Side-chain substitutions in a minibinder against an anti-sigma factor antagonist

The target, an anti-sigma factor antagonist from Pseudomonadota: MKHETKIDGTTVIVTFSGEIDLEHSPKAREVLLDGLDKGRSMIVDMSGVNVIDSSGVASLLEAFQLARNKGMDFYIAAITDPVFRVFKLARLETVFDIVDSVADGMDKV

The starting minibinder, of 67 residues: MDAYIENLIKLFRELREAVEERGFDREELRREVRRIAARYPFLSPEFVEGLIEYSEEDLEEAKRRRQ

This is the structural model for those sequences.
């Protein structure tokens, strides 16, 4: 799993690529939580993520919960088909705000 | 709302533990997911069936990583 954090104005853009699974979810959690201290909104670019498991989902939910506690907007952007299928099975599309692209997320913040 | 999200986090952590730490086969996992889900009464039967399918896919991926 690779990750990058960018700050655009008051919005933190976190990009993941590869797999957010048991091995990588602690690092993904750390990156997300650290990013929430650096802005007023977060967009998680999932365009490079092709695998997610229950540990990765838990990490995303924890970041989402913290963002809500801070009054921050939190978007999942550019979700891939394999990951979206996982989200649908667990009904996470009703929990997360999902946008088609980082640009679409930026238009909402 | 905060309690709902908190419960989801706990649920997915329990599912991960069932898949990665308990050494279940597919049928044992199905039973364990139902037992876990019973502790979360807000889940519809349809949602629980989705969690079972989700966890079975999770198990298959975990097996691939171990091989």
């Amino acid at each position: 799993m690779k990750h990058e954090t960018k700050i655009d104005g008051t919005t933190v853009i976190v990009t993941f690529s590869g797999e957010i699974d048991l091995e990588h979810s602690p690092k993904a959690r750390e990156v997300l939580l650290d990013g929430l201290d650096k802005g007023r909104s977060m967009i998680v670019d999932m365009s490079g993520v092709n695998v997610i498991d229950s540990s990765g989902v838990a990490s995303l939910l924890e970041a989402f919960q913290l963002a809500r506690n801070k009054g921050m907007d939190f978007y999942i952007a550019a979700i891939t088909d394999p990951v979206f299928r996982v989200f649908k099975l667990a009904r996470l599309e009703t929990v997360f705000d999902i946008v088609d692209s980082v640009a679409d997320g930026m238009d909402k913040v | 709302m905060d309690a709902y999200i908190e419960n989801l986090i706990k649920l997915f952590r329990e599912l991960r533990e069932a898949v990665e730490e308990r050494g279940f086969d597919r049928e044992e996992l199905r039973r364990e997911v139902r037992r876990i889900a019973a502790r979360y009464p807000f889940l519809s039967p349809e949602f629980v069936e989705g969690l079972i399918e989700y966890s079975e896919e999770d198990l298959e991926e975990a097996k691939r990583r171990r091989q």

The target site has a hydrophobic center (Val57, Leu61, Val86, Leu89, Ala90) bordered by the acidic Glu19, Asp21, Asp53 and Glu62. The binder meets it with its first and third helices. All structures and effects described here come from structure prediction, with no binding measurements behind them. Each design modifies the best binder so far, called the current lead. Substituted residues are always the binder's, and their contact partners the target's.

1. Asp2Gln, Ile5Asn, Leu8Met and Tyr54Trp come together. Asp2 and Leu8 only graze the target, Ile5 rests against Phe64, Gln65 and Arg68, and Tyr54 touches Val86 and Leu89 while hydrogen-bonding to the target backbone. Applied to the starting sequence, the set yields a looser predicted binder. No reliable pose emerges; a polar residue at position 5 or added bulk at 54 could be responsible.

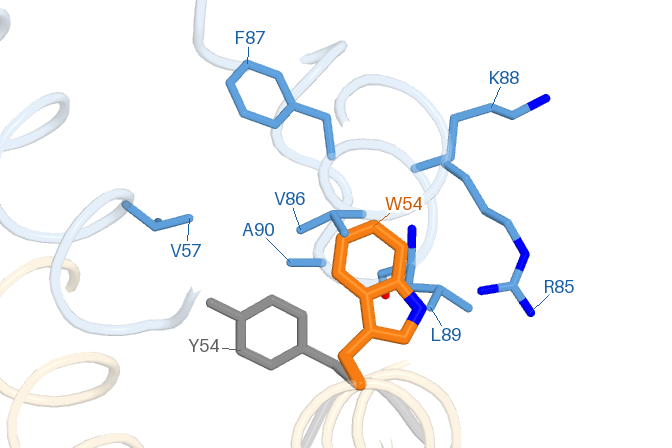
Tyr54Trp, overlaid on the earlier pose near target Val57, Val86 and Leu89, with the old side chain gray, the new one orange and target residues blue. In every panel, a dashed line is a polar contact in that particular model; the discussion ignores those that don't recur across predictions.

2. Phe47Met replaces a third-helix ring lying against target Ala90 and Arg91. The predicted binding verdict is strongly favorable, and this design becomes the current lead. Methionine keeps both contacts, while binder Leu8 now meets Leu61 and Leu92, and binder Tyr4 reaches Val95. The flexible side chain may let the first helix seat better.

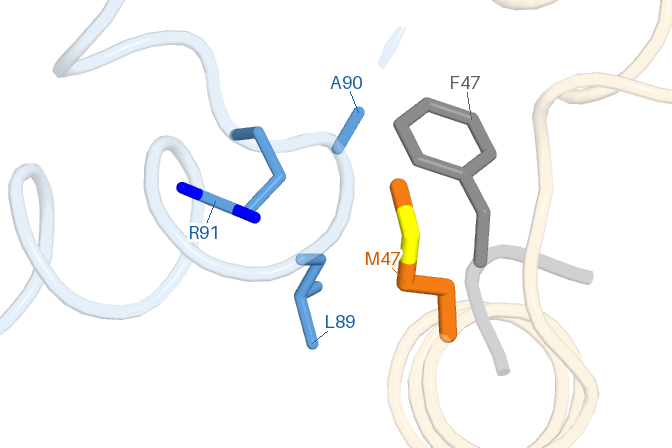
Phe47Met beside target Leu89, Ala90 and Arg91.

3. Leu8Pro, Phe12His, Arg13Met and Glu20His alter the first helix. Leu8 and Phe12 occupy the hydrophobic center, Arg13 pairs with target Glu62, and Glu20 touches Leu22. Evaluated for binding, the set receives a strongly unfavorable computed call. His12 hydrogen-bonds to the Ser54 backbone but lacks the contacts with Ala58, Ala90 and Leu92, and the Glu62 salt bridge disappears. Proline may also distort the helix, though no single cause is isolated.

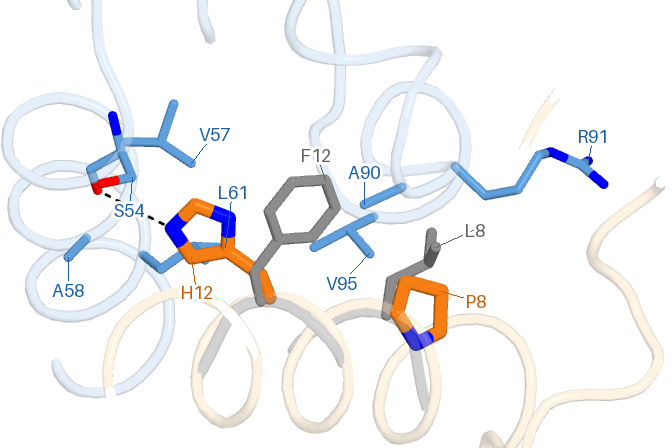
Phe12His and Leu8Pro, with the old binder overlaid on the new pose, near target Ser54, Val57, Leu61 and Val95.

4. Leu8Ile changes only the residue contacting target Leu61 and Leu92. Computed for this substitution: much weaker binding. Isoleucine keeps Leu61 but trades Leu92 for Ala90, and binder Phe12 also loses Leu92. Branching nearer the backbone probably disturbs a closely fitted patch.

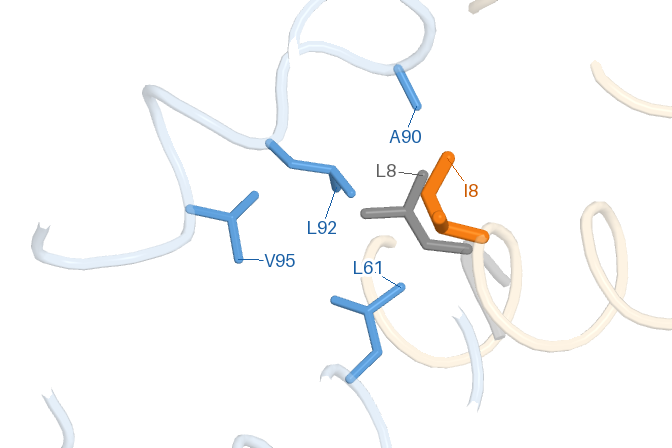
Leu8Ile among target Leu61, Ala90, Leu92 and Val95.

5. Ile5Val shortens the side chain against target Phe64, Gln65 and Arg68, and Leu8Phe enlarges the one against Leu61 and Leu92. Together they yield a far looser predicted binder. Without a dependable pose, contacts cannot explain the result, although crowding at position 8 is plausible.

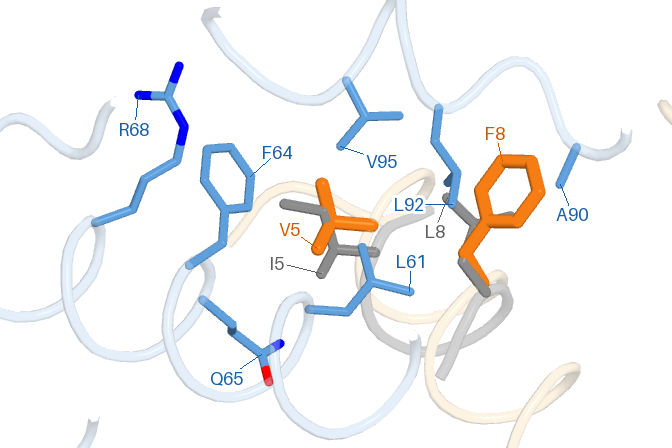
Ile5Val and Leu8Phe near target Leu61, Phe64, Gln65, Arg68 and Leu92.

6. Leu8Ile returns with Glu57Met, altering the contact with target Leu61 and Leu92 and a salt bridge to Arg85. The modelled verdict is strongly unfavorable. Binder positions 8 and 12 again lose Leu92, and Met57 finds no stable partner. Because Leu8Ile alone does comparable harm, the value of the salt bridge remains unknown.

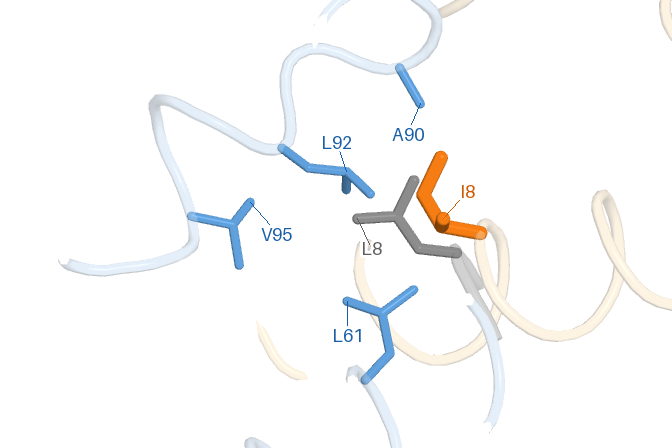
Leu8Ile in this design, with target Leu61, Ala90, Leu92 and Val95.

7. Glu20Arg and Tyr54Phe are paired. Glu20 touches target Leu22; Tyr54 lies against Asp53, Val86 and Leu89 and hydrogen-bonds to the target backbone. On evaluation, the predicted call is favorable, and both are carried forward. Arg20 keeps Leu22 and forms a salt bridge with Asp53, while Phe54 preserves the packing without the hydrogen bonds. Better charge matching is a likely contributor, but neither substitution is tested alone.

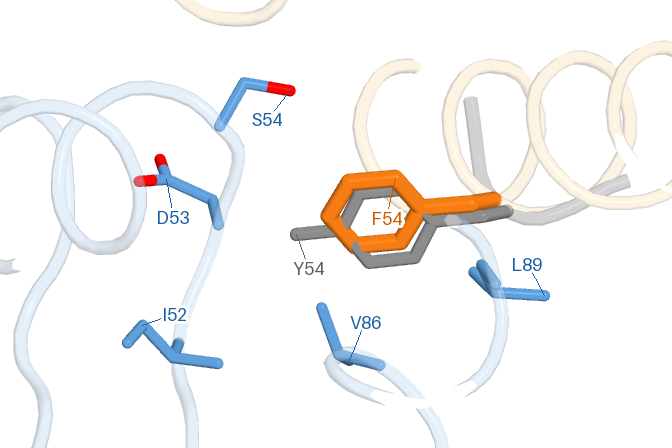
Tyr54Phe beside target Ile52, Asp53, Ser54, Val86 and Leu89.

8. Arg16Ala, Leu43Val, Glu61Arg and Arg65Lys follow. Arg16 touches target Leu22 and Ser55, Arg65 pairs with Glu19 and Asp21, and the other two lack lasting contacts. Computed for the set: tighter binding, so all four enter the current lead. Ala16 sits against Ser54 and Ser55, Arg61 reaches Val51, Lys65 pairs with Asp21, and loop residue Val43 stays off the interface. Binder Arg13 also gains a hydrogen bond to Ser59. Less bulk at 16 or less negative charge near the acidic border could explain the gain.

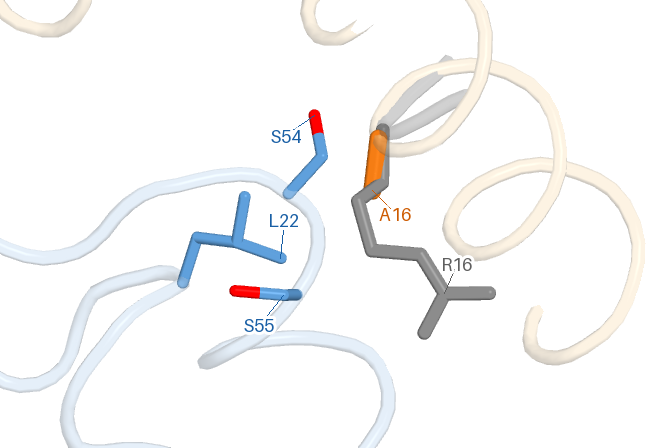
Arg16Ala next to target Leu22, Ser54 and Ser55.

9. Phe54Lys replaces a ring contacting target Ile52, Asp53, Ser54, Val86 and Leu89. It yields a tighter predicted binder and is retained. Lysine still lies against Val86 and Leu89 and hydrogen-bonds to the backbone of target Ile52. Its aliphatic stem and charged tip seem suited to this boundary between hydrophobic and acidic surfaces.

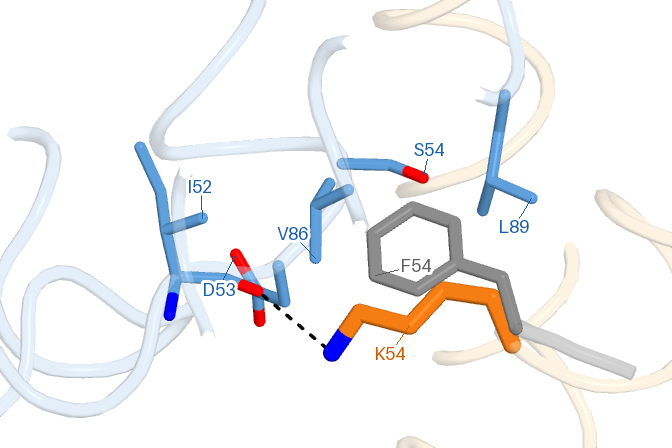
Phe54Lys among target Ile52, Asp53, Ser54, Val86 and Leu89.

10. Arg66Ala trims a residue near the binder's C terminus that has no persistent target contact. The predicted verdict is neutral, and the current lead stands. Alanine likewise makes no contact, suggesting that this position contributes little.

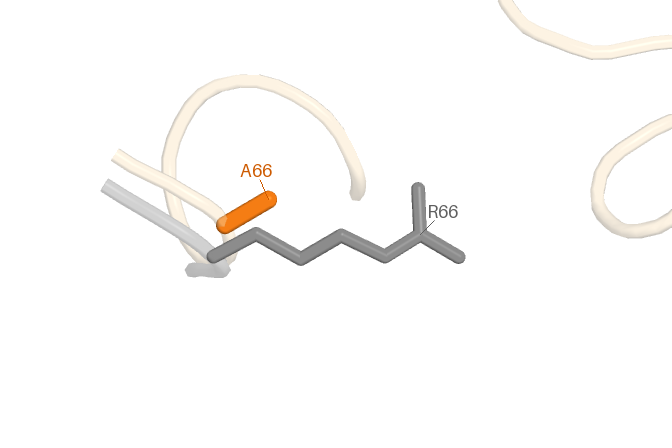
Arg66Ala, with no target residue near enough to draw.

11. Gly50Asp adds a side chain where the third helix just brushes target Leu89. Evaluated for binding, it draws a neutral computed call and is not adopted. Asp50 now leans on Leu89, while binder Met1 loses Arg68. A carboxylate presumably gains little from a hydrophobic neighbor.

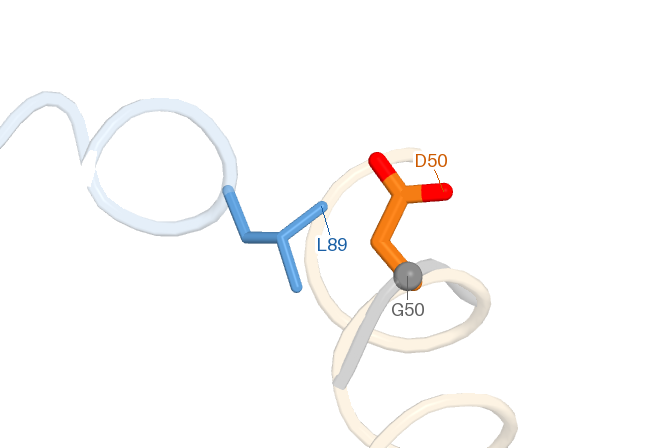
Gly50Asp beside target Leu89.

12. Ile52Val shortens a third-helix binder residue without a regular target partner. Computed for this substitution: essentially unaltered binding, so isoleucine stays. Valine also remains clear of the target, which probably explains the tolerance.

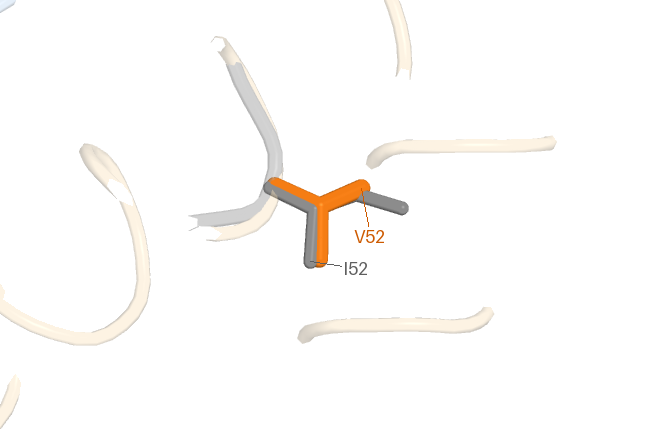
Binder Ile52Val, with no target residue within drawing range.

13. Asp58Gly removes a side chain that touches target Asp53 despite their like charges. It yields a looser predicted binder. Glycine makes no stable contact, binder Lys54 loses its backbone hydrogen bond, and binder Phe12 loses Leu92. Aspartate may help position Lys54, and glycine may loosen the helix, outweighing any relief from repulsion.

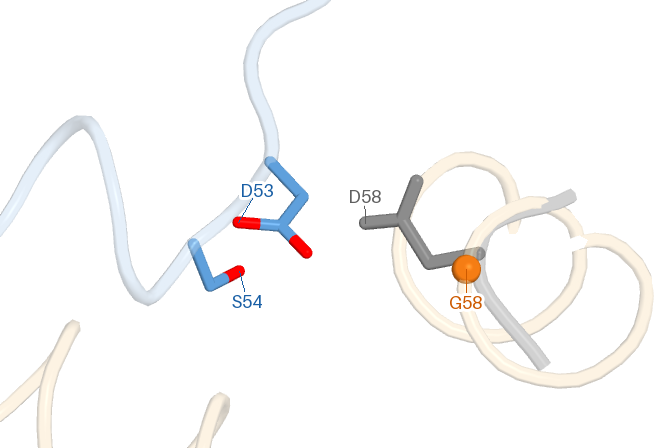
Asp58Gly near target Asp53 and Ser54.

14. Ile9Ala and Asp58Tyr are combined. Ile9 lies against target Leu61, Glu62 and Gln65, and Asp58 against Asp53. The modelled verdict is unfavorable. Ala9 scarcely reaches the target, and Tyr58 hydrogen-bonds to the backbone of target Ile52, while binder Lys54 loses that bond and its Val86 contact. Either reduced packing at 9 or displacement of the lysine could be the cause.

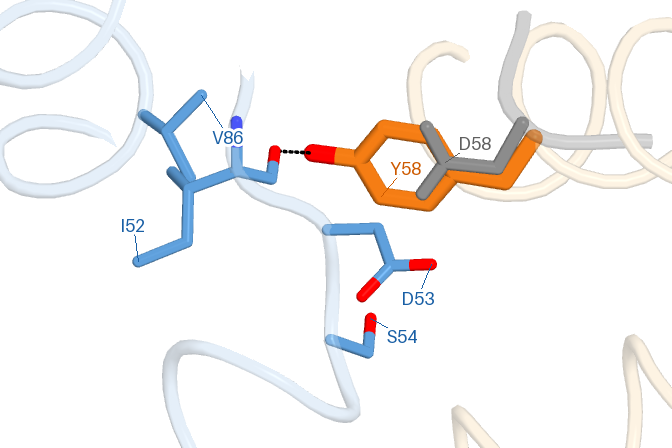
Asp58Tyr with target Ile52, Asp53, Ser54 and Val86.

15. Arg61Val replaces the residue resting on target Val51. Its effect on binding is evaluated, and the predicted call is neutral, leaving the current lead in place. Valine loses the contact, which therefore appears dispensable.

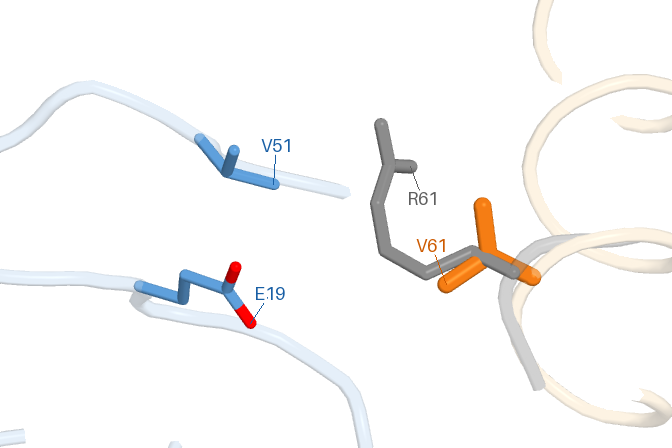
Arg61Val near target Glu19 and Val51.

16. Lys54Arg accompanies Arg61Val. Lys54 touches target Val86 and Leu89 and bonds to the Ile52 backbone, while Arg61 touches Val51. Computed for the pair: weaker binding. Arg54 keeps the packing but not the hydrogen bond, and Val61 again has no partner. Since Arg61Val alone is neutral, Lys54Arg is the likelier cause, perhaps because its broad guanidinium group fits less well.

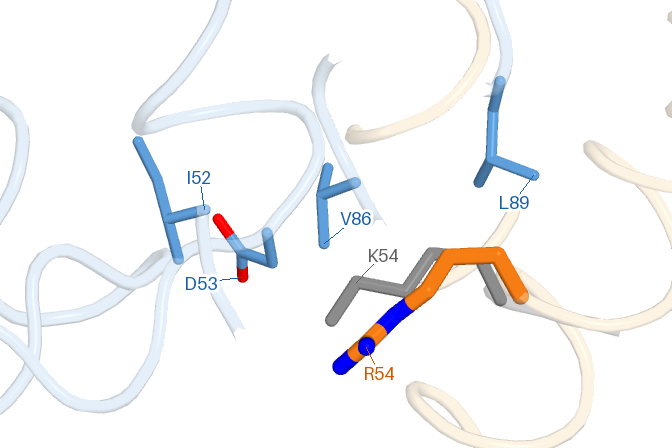
Lys54Arg beside target Ile52, Asp53, Val86 and Leu89.

The best overall is design 9, which carries Arg16Ala, Glu20Arg, Leu43Val, Phe47Met, Tyr54Lys, Glu61Arg and Arg65Lys relative to the start. It is predicted to bind far better than the starting design, and its interface is modelled with confidence.

Its sequence: MDAYIENLIKLFRELAEAVRERGFDREELRREVRRIAARYPFVSPEMVEGLIEKSEEDLERAKRKRQ

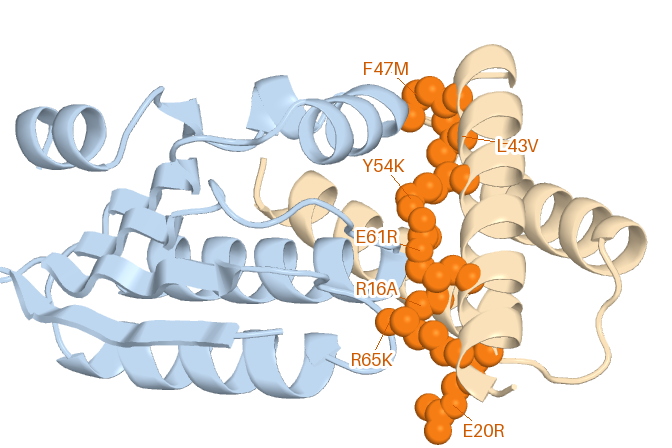
The final complex, with the target pale blue, the binder pale orange and the side chains that differ from the start as orange spheres.

Against this target, the predictions favor a closely fitted hydrophobic face on the binder's first helix. Ile5, Leu8, Ile9 and Phe12 cover target Val57, Leu61, Phe64 and Leu92, with binder Arg13 pairing with Glu62 alongside. The evidence is clearest at position 8, where even leucine's isomer isoleucine is costly; the others change only in combinations. On the third helix, the predictions favor flexible methionine over phenylalanine at 47, against target Ala90, and lysine at 54, where one side chain can both pack against Val86 and Leu89 and reach the target backbone. Aspartate is preferred to glycine at 58, despite its acidic neighbor.

A small residue at binder position 16 and basic residues at 20 and 65, near the target's acidic border, belong to favored combinations, although their separate contributions are unresolved. The single changes at 50, 52, 61 and 66 make little difference. The predictions argue against reshaping Leu8 or placing glycine at 58 and, less certainly, against arginine at 54 and smaller or more polar residues along the hydrophobic face.